Researcher: The site on LpqH, a mycobacterial lipoprotein, is mostly β-strand, with glycines, oily side chains and polar groups side by side. A binder has to cover the greasy patches without leaving their polar neighbours short of hydrogen bonds.

The target sequence is: MHHKLIAALGAATLAASGAAACSSHHATPAAQDTVRGSGIAVARTNDATVIVDGQQHKVDGQLACTTYETDNEVGIGIGTAPKDVLIAVTLGDKPTVKRVTLQSIIGDYNLFAVYPEHGDNTATATKNGKTYTITGKAWGVNNSGQELTVPFQVTVTCP

The starting helical minibinder is: DALKELKKLEREIGWSRIYIDIAILEFLEEKGIDDLSQEELEEIFDKVHEYVEKYLEDNPDADDIDEVIRQAVEEVLNA

The predicted pose of the binder on its target:
Amino acid sequence: MHHKLIAALGAATLAASGAAACSSHHATPAAQDTVRGSGIAVARTNDATVIVDGQQHKVDGQLACTTYETDNEVGIGIGTAPKDVLIAVTLGDKPTVKRVTLQSIIGDYNLFAVYPEHGDNTATATKNGKTYTITGKAWGVNNSGQELTVPFQVTVTCP
Amino acid sequence: DALKELKKLEREIGWSRIYIDIAILEFLEEKGIDDLSQEELEEIFDKVHEYVEKYLEDNPDADDIDEVIRQAVEEVLNA
């Protein structure tokens, strides 16, 4: 799993430059609504539901769902820094969670699920159409230096 | 220790693809650019990611990724 931008983007950027020069979109399959293999789906507001430690939190701002086919990854960003939710899952109708970062949702500190692995900070994802539900536990260190792991759930519909 | 690991993780958040994408959208909105086609957004994302990669290769200790992303967006828009 290659999350560091320096190593992954160096090699990927050279390949992406070649792909960008081609500038082609995938053909739309004729059978049913299709998930496009690559793309950026954005909205200026979001209707996501973010529950952390048993309480719903309003995360105002934009929504971005970006597909990175070469990395087998859909990135989902909810909100505007510094208060946002960042999610990476695998492509397809049965996604697995690669990482979740909850930035400043329940205080001026961050919580992490799946990556980095720390105790039981795991998460699962389901996808129904364009709606993802991510459920798990997120780990972090609060402003007092105390470690915590709390349950969370995010429901979000990509545009 | 745990504090040093957390600071490394926080830098890695700023280097993630989705964080950069969100930041690009914020800076475009800040500049009043809000009517881009899908192809235009993809081109900007690709060029900004390339810029940030080169910057981080040259500056592996960079701490303020938001300023790097802002600089990248401005360079791409002025190109």

Modeller: Every structure and outcome here is computed, with nothing measured in a laboratory. Each round alters the best binder so far, the parent sequence. Replaced residues are always the binder's, and the partners they touch are the target's.

Researcher: What happens with leucine 25 to tyrosine? The leucine, in helix 2, rests against Val42 and Gln62.

Modeller: Predicted affinity decreases. The variant cannot be placed reliably, so its contacts are unknown. The ring may simply be too bulky.

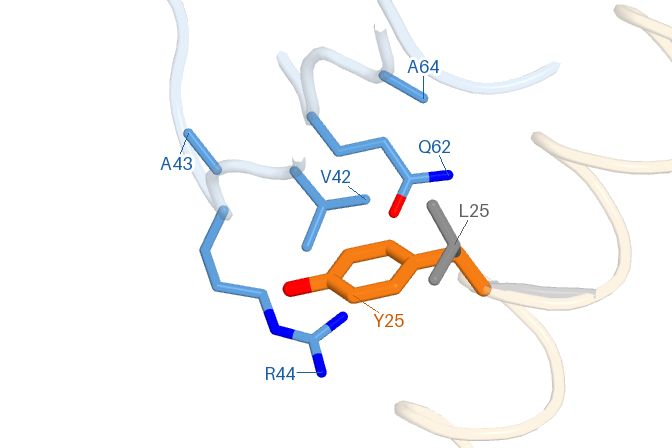
Leucine 25 to tyrosine, overlaid on the earlier pose, with the old side chain gray, the new one orange and target residues including Val42 and Gln62 blue. In every panel, a dashed line is a polar contact in that particular model; a bond that most other predictions lack is treated as absent in the text.

Researcher: And leucine 6 to isoleucine, in helix 1, where the leucine touches Phe112 and Val141?

Modeller: Predicted affinity increases, making this the parent sequence. Isoleucine keeps both partners and adds Trp139, while a shift brings binder Ile18 and Ile22 against Ala64. Branching nearer the backbone probably suits this hydrophobic patch.

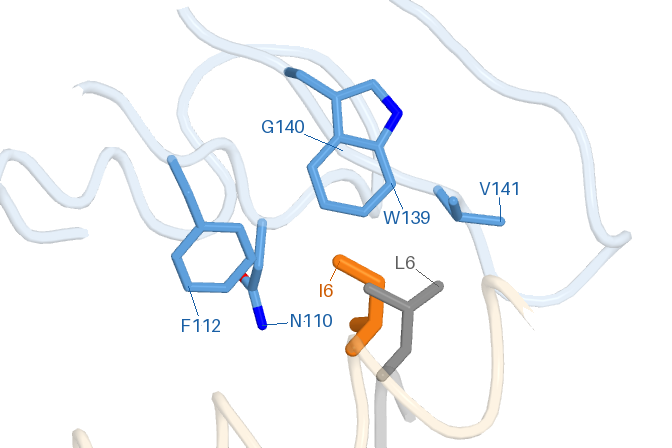
Leucine 6 to isoleucine beside target Phe112, Trp139 and Val141.

Researcher: What about tryptophan 15 to histidine? This helix 1 tryptophan has no consistent partner.

Modeller: The replacement increases predicted affinity and is carried forward. The binder shifts, but histidine finds no consistent partner either, so the contacts leave the gain unexplained.

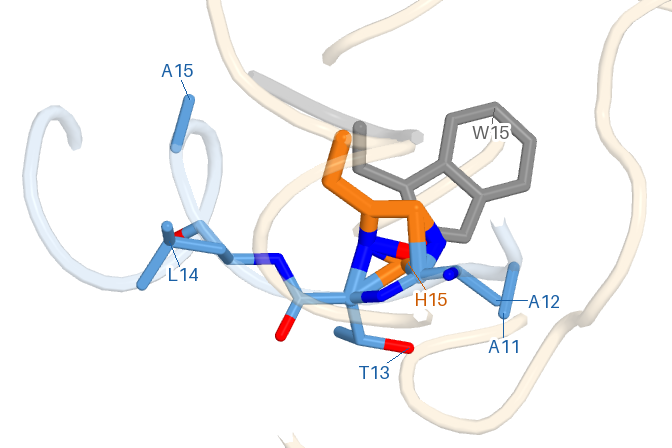
Tryptophan 15 to histidine near target Ala12, Thr13 and Leu14, with the old binder overlaid on the new pose.

Researcher: In helix 2, Asp21 hydrogen-bonds to Thr66 and Tyr68. How does aspartate 21 to valine fare?

Modeller: It decreases predicted affinity. Valine still touches Thr66, but its side chain cannot accept hydrogen bonds. The two target hydroxyls likely need a polar partner.

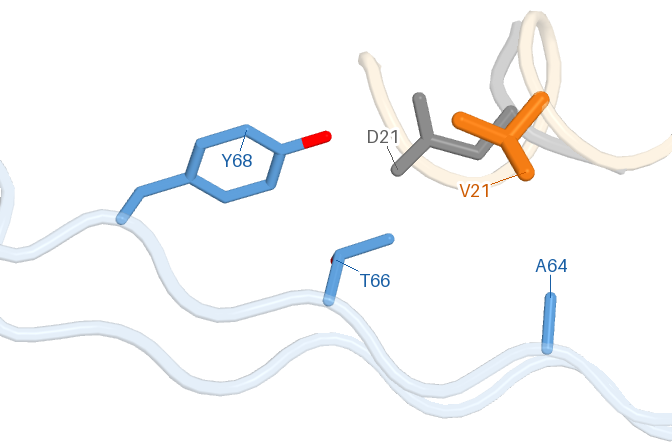
Aspartate 21 to valine beside target Thr66 and Tyr68.

Researcher: And glutamate 10 to glutamine, where helix 1 hydrogen-bonds to Asn110?

Modeller: Here too, predicted affinity decreases. Glutamine only grazes Asn110 and Phe112. Although similar in size, the neutral amide is probably a poorer acceptor than the charged carboxylate.

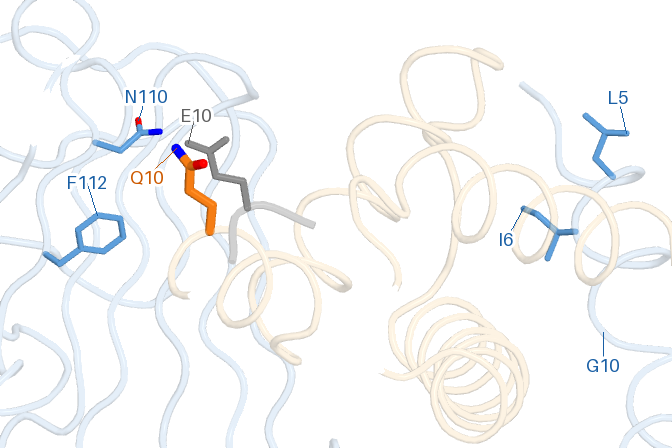
Glutamate 10 to glutamine near target Asn110 and Phe112.

Researcher: The next round pairs isoleucine 6 to tyrosine with histidine 49 to phenylalanine. Ile6 lies against Trp139 and Val141, while His49, in helix 3, has no lasting contact.

Modeller: Predicted affinity decreases sharply. Tyr6 hydrogen-bonds to the Asn110 backbone and touches Phe112, Gly140 and Val141, while Phe49 stays unengaged. Binder Arg17 loses its salt bridge to Asp71, Asp21 its bond to Thr66, and Leu41 its contact with Val42. The larger ring at 6 may lever the binder out of place, though the replacements cannot be judged separately.

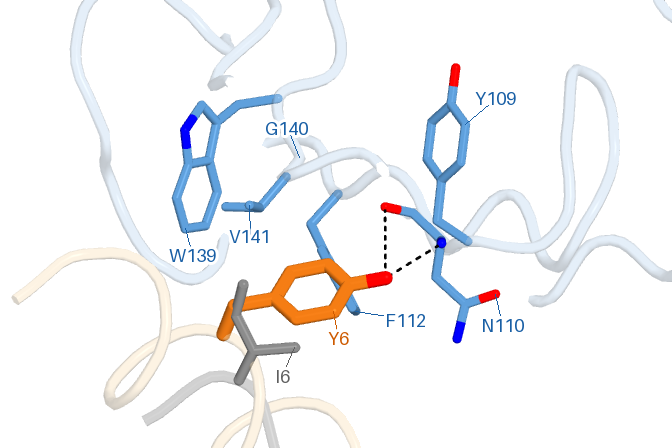
Isoleucine 6 to tyrosine among target Asn110, Phe112 and Val141.

Researcher: What of leucine 41 to tyrosine with phenylalanine 45 to tyrosine? Both helix 3 residues touch Ile40, and the leucine also meets Val42.

Modeller: There is a large decrease in predicted affinity. The binder adopts a different pose, with Tyr41 against Val35 and Ile40, and Tyr45 lacking a stable partner. This oily patch may accommodate hydroxyls or extra bulk poorly, but either replacement could be responsible.

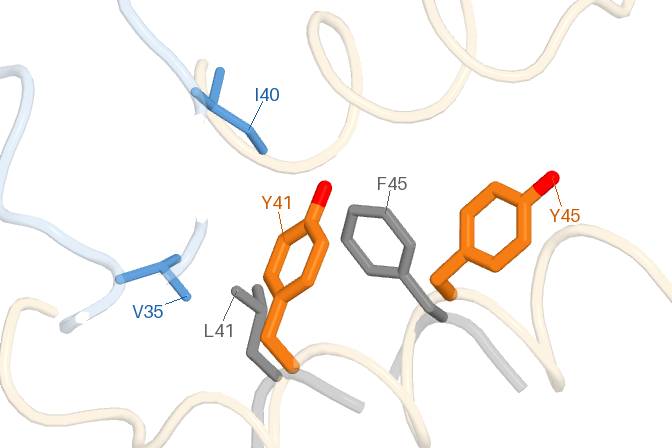
Leucine 41 to tyrosine and phenylalanine 45 to tyrosine near target Val35 and Ile40, with the old binder overlaid on the new pose.

Researcher: And alanine 23 to glutamine, at a helix 2 position with no regular contact?

Modeller: Predicted affinity is essentially unchanged, so the parent sequence stays. Glutamine brushes Ala81, the backbone of binder Ile18 bonds to Tyr68, and binder Asp34 forms a salt bridge with Arg44. Added contacts need not bring a net benefit.

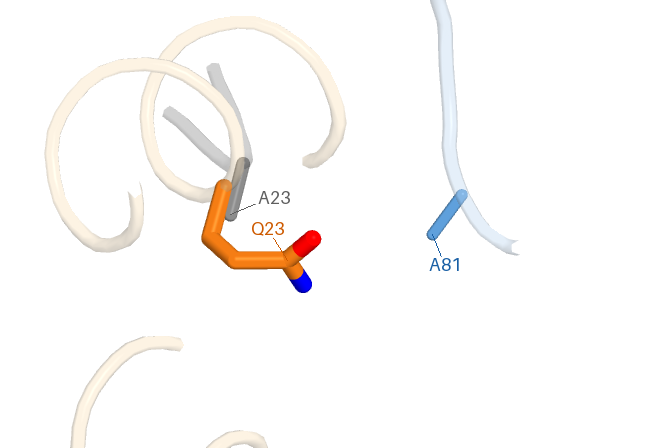
Alanine 23 to glutamine beside target Ala81.

Researcher: Suppose isoleucine 6 to tyrosine comes with aspartate 46 to glutamate. Ile6 touches Trp139 and Val141, and Asp46, in helix 3, has no settled partner.

Modeller: That pair decreases predicted affinity. Tyr6 again bonds to the Asn110 backbone and gives up Trp139, while Glu46 remains unengaged. Binder Asp21 again loses Thr66, and Leu41 loses Val42. The repeated pattern points to the tyrosine without isolating it.

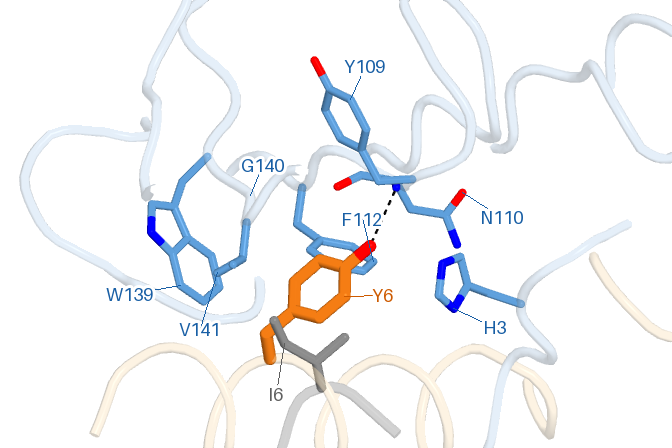
Isoleucine 6 to tyrosine beside target Asn110, Trp139 and Val141.

Researcher: What does leucine 3 to tyrosine do? This leucine, early in helix 1, makes no sustained contact.

Modeller: Predicted affinity holds about level, and the replacement is not kept. Tyrosine also finds no partner, which may explain the tolerance, although the backbone of binder Ile22 gains a bond to Gln62.

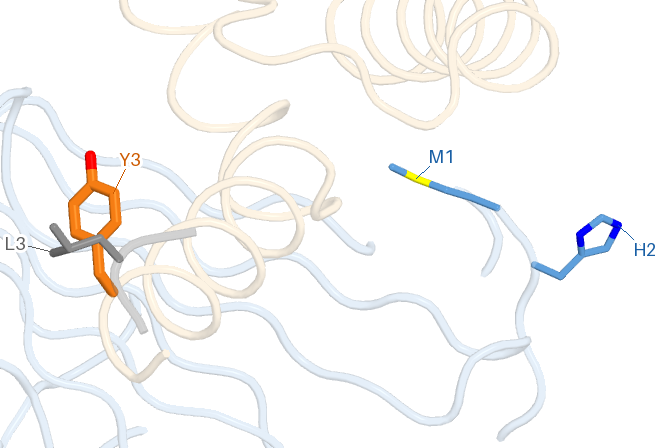
Leucine 3 to tyrosine near target Met1 and His2.

Researcher: And isoleucine 65 to tryptophan, at a loop position without a regular partner?

Modeller: Predicted affinity decreases steeply. Tryptophan has no regular partner either. In the shifted binder, Glu5 meets Trp139, Glu42 meets Ser38 and Ile22 bonds to Gln62, while Leu41 leaves Val42. These changes hardly explain such a loss, so perhaps the large ring disturbs the binder's own fold.

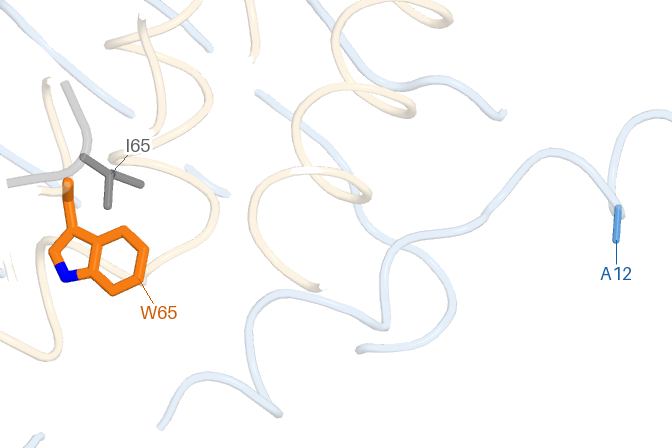
Isoleucine 65 to tryptophan near target Ala12.

Researcher: Tyr19, in helix 2, leans on Leu86. What follows from tyrosine 19 to phenylalanine?

Modeller: A decrease in predicted affinity. The ring still meets Leu86, and binder Ile22 and Glu42 gain bonds to Gln62 and Ser38 respectively, but Leu41 loses Val42. The hydroxyl appears useful, though no direct contact shows why.

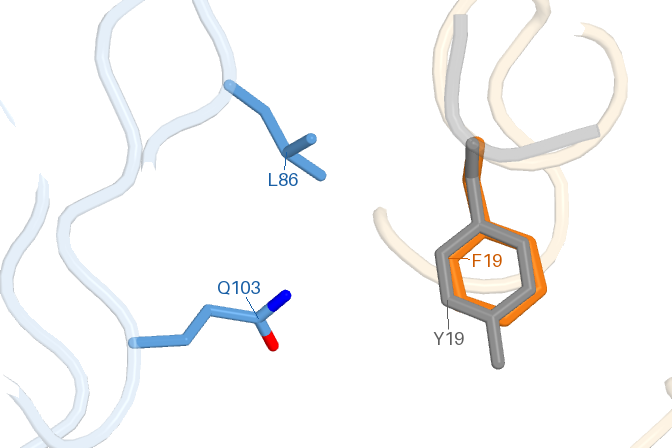
Tyrosine 19 to phenylalanine beside target Leu86 and Gln103.

Researcher: Its neighbour Ile18 covers Gly75, Ile76, Gly77 and Leu86. How about isoleucine 18 to serine?

Modeller: Predicted affinity barely moves, and the parent sequence keeps isoleucine. Serine retains Leu86 and hydrogen-bonds to the Ile76 backbone, while binder Ile22 reaches Asp84. Glycines leave a strand's backbone accessible, so a hydrogen bond may offset the lost packing.

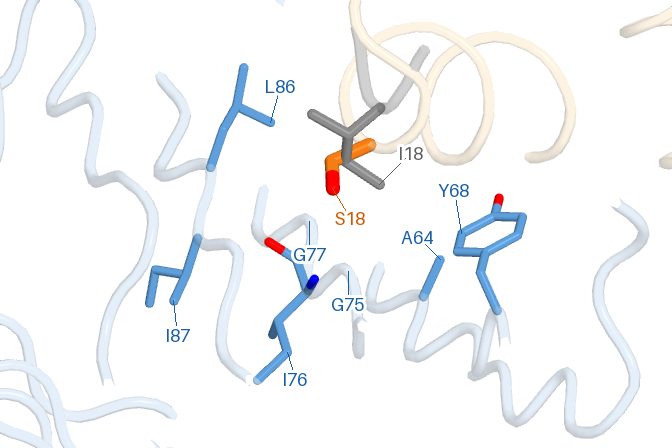
Isoleucine 18 to serine beside target Gly75, Ile76, Gly77 and Leu86.

Researcher: Then comes isoleucine 22 to leucine with glutamate 43 to aspartate. Ile22, in helix 2, sits on Ala64 and Gly77, while Glu43, in helix 3, lacks a stable contact.

Modeller: Predicted affinity increases, and both replacements enter the parent sequence. Leu22 touches Gln62, Gly77 and Asp84, and the backbone of binder Ile18 bonds to Tyr68. Asp43 stays unengaged. Leucine may fit better, and it generally favors helices, but its share of the gain is unknown.

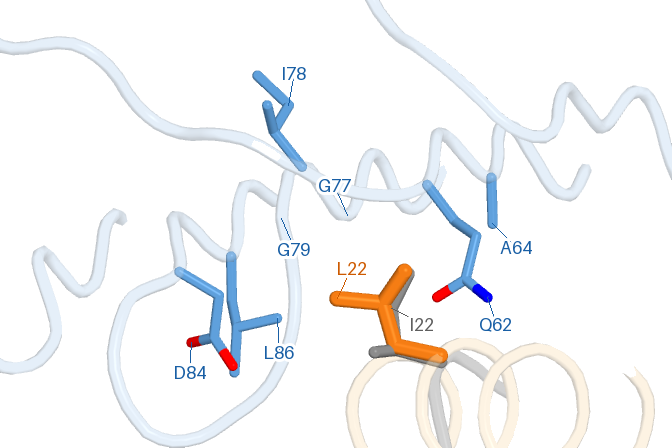
Isoleucine 22 to leucine among target Gln62, Gly77 and Asp84.

Researcher: What about histidine 15 to methionine with leucine 22 to threonine? His15 now touches Thr13, and Leu22 has the partners just described.

Modeller: Together they decrease predicted affinity greatly. Met15 loses Thr13, and Thr22 only skims Gln62, Ala64 and Gly77. Binder Asp21, Leu25 and Leu41 lose Thr66, Ala64 and Val42 respectively. Threonine may be too short and polar to fill the space, although the methionine could also contribute.

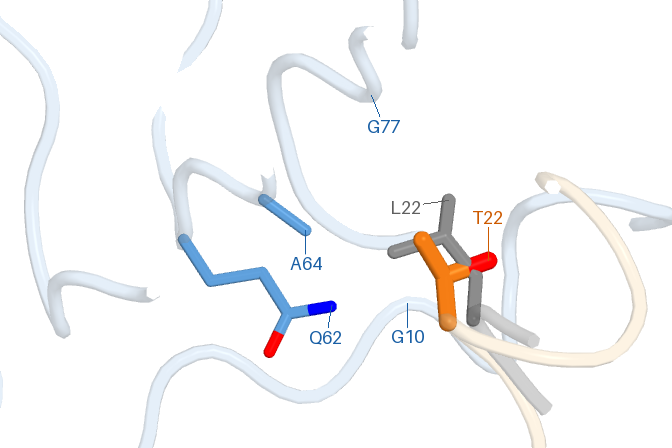
Leucine 22 to threonine near target Gln62, Ala64 and Gly77, with the old binder overlaid on the new pose.

Researcher: And isoleucine 6 to tryptophan with aspartate 64 to tyrosine? Ile6 nestles against Phe112, Trp139 and Val141, while the loop residue Asp64 has no lasting partner.

Modeller: Predicted affinity decreases. Trp6 keeps those partners, adds Gly140 and bonds to the Asn110 backbone, but the binder takes a different pose. Tyr64 remains unengaged. Excess bulk at 6 again seems plausible, with the second replacement leaving room for doubt.

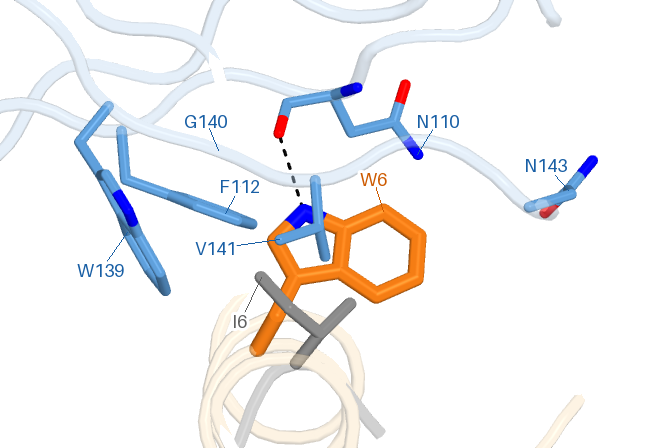
Isoleucine 6 to tryptophan among target Asn110, Phe112, Trp139 and Val141.

Researcher: Arg17, in helix 2, lies on Tyr68 and forms salt bridges with Asp71 and Glu73. What does arginine 17 to asparagine change?

Modeller: Predicted affinity stays much the same, so arginine remains. Asparagine keeps Tyr68 and hydrogen-bonds to both acids, suggesting that neutral donors can stand in for the charge. Binder His49 gains a bond to Tyr68 as Ile18 loses its own, and Asp21 settles against Thr66 as Leu25 leaves Ala64.

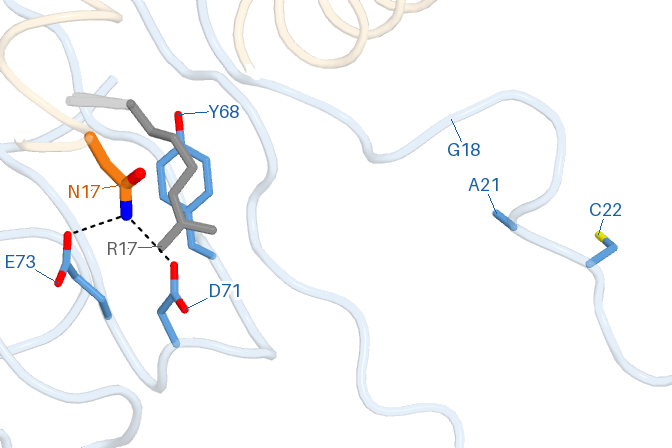
Arginine 17 to asparagine beside target Tyr68, Asp71 and Glu73.

Researcher: How does lysine 7 to tryptophan fare? The lysine, in helix 1, has no consistent contact.

Modeller: This round decreases predicted affinity. Tryptophan gains no partner, and binder Leu22 loses Asp84. The cause is unclear, though an exposed oily ring may suit the helix less well than lysine.

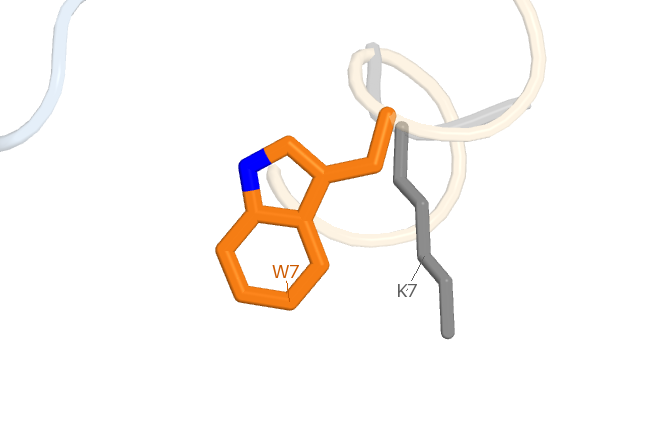
Lysine 7 to tryptophan, with the old binder overlaid on the new pose and no target residue near enough to draw.

Researcher: And glutamate 12 to arginine with glutamate 57 to proline? Glu12, in helix 1, hydrogen-bonds to Tyr115, while Glu57, in helix 3, has no regular partner.

Modeller: Predicted affinity decreases substantially. Neither new residue holds the target. Binder Ile6 gains Gly140 and Ile18 gains Ala64, but Leu22 loses Asp84. The lost Tyr115 bond, proline's tendency to break helices, or both could be responsible.

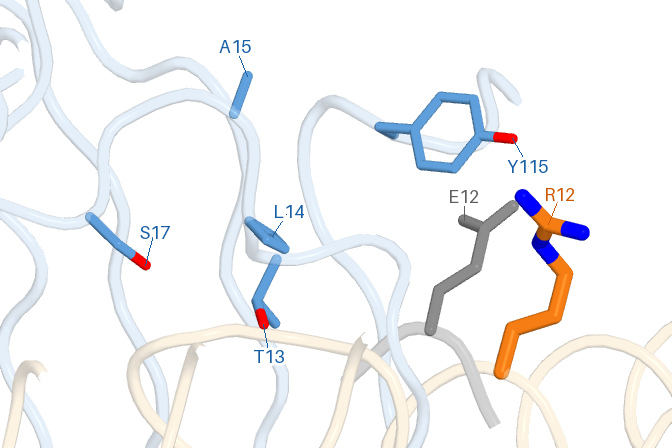
Glutamate 12 to arginine near target Tyr115.

Researcher: Which design comes out best overall?

Modeller: The one combining leucine 6 to isoleucine, tryptophan 15 to histidine, isoleucine 22 to leucine and glutamate 43 to aspartate. Its predicted affinity increases greatly over the start, and its interface is modelled with confidence.

Its sequence is: DALKEIKKLEREIGHSRIYIDLAILEFLEEKGIDDLSQEELEDIFDKVHEYVEKYLEDNPDADDIDEVIRQAVEEVLNA

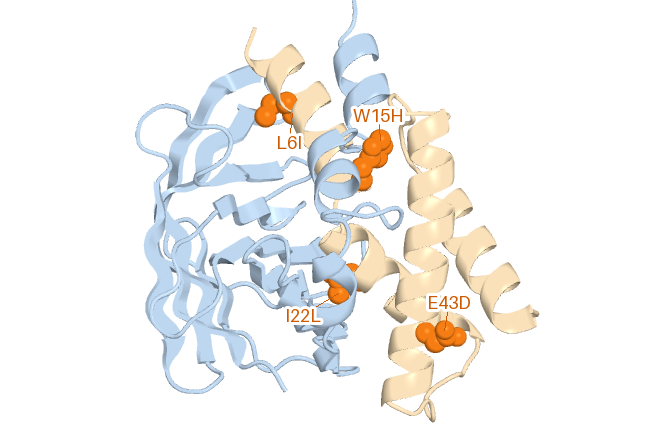
The whole final complex, with the target pale blue, the binder pale orange and side chains that differ from the start as orange spheres.

Researcher: So what does this target want from a binder?

Modeller: The predictions favor medium-sized aliphatic side chains at several packing positions: binder Ile6 against Phe112, Trp139 and Val141, Leu25 against Val42 and Gln62, and probably Leu22 over Gly77. Binder Leu41 and Phe45 cover Val42 and Ile40, and tyrosine is preferred to phenylalanine at 19. Binder Leu9 and Ile13 also cover Phe112, though neither is varied.

Among polar contacts, they favor carboxylates on binder Glu10 facing Asn110, Asp21 facing Thr66 and Tyr68, and possibly Glu12 facing Tyr115. Positions 17 and 18 tolerate smaller residues that supply hydrogen bonds, and histidine does better than tryptophan at 15.

The predictions argue against tyrosine at 25 and tryptophan at 7 or 65. On the evidence of paired replacements, they also discourage large aromatics at 6, tyrosines at 41 and 45, threonine at 22 and proline in helix 3. Overall, they favor side chains that fit each patch while leaving the surrounding hydrogen bonds in place.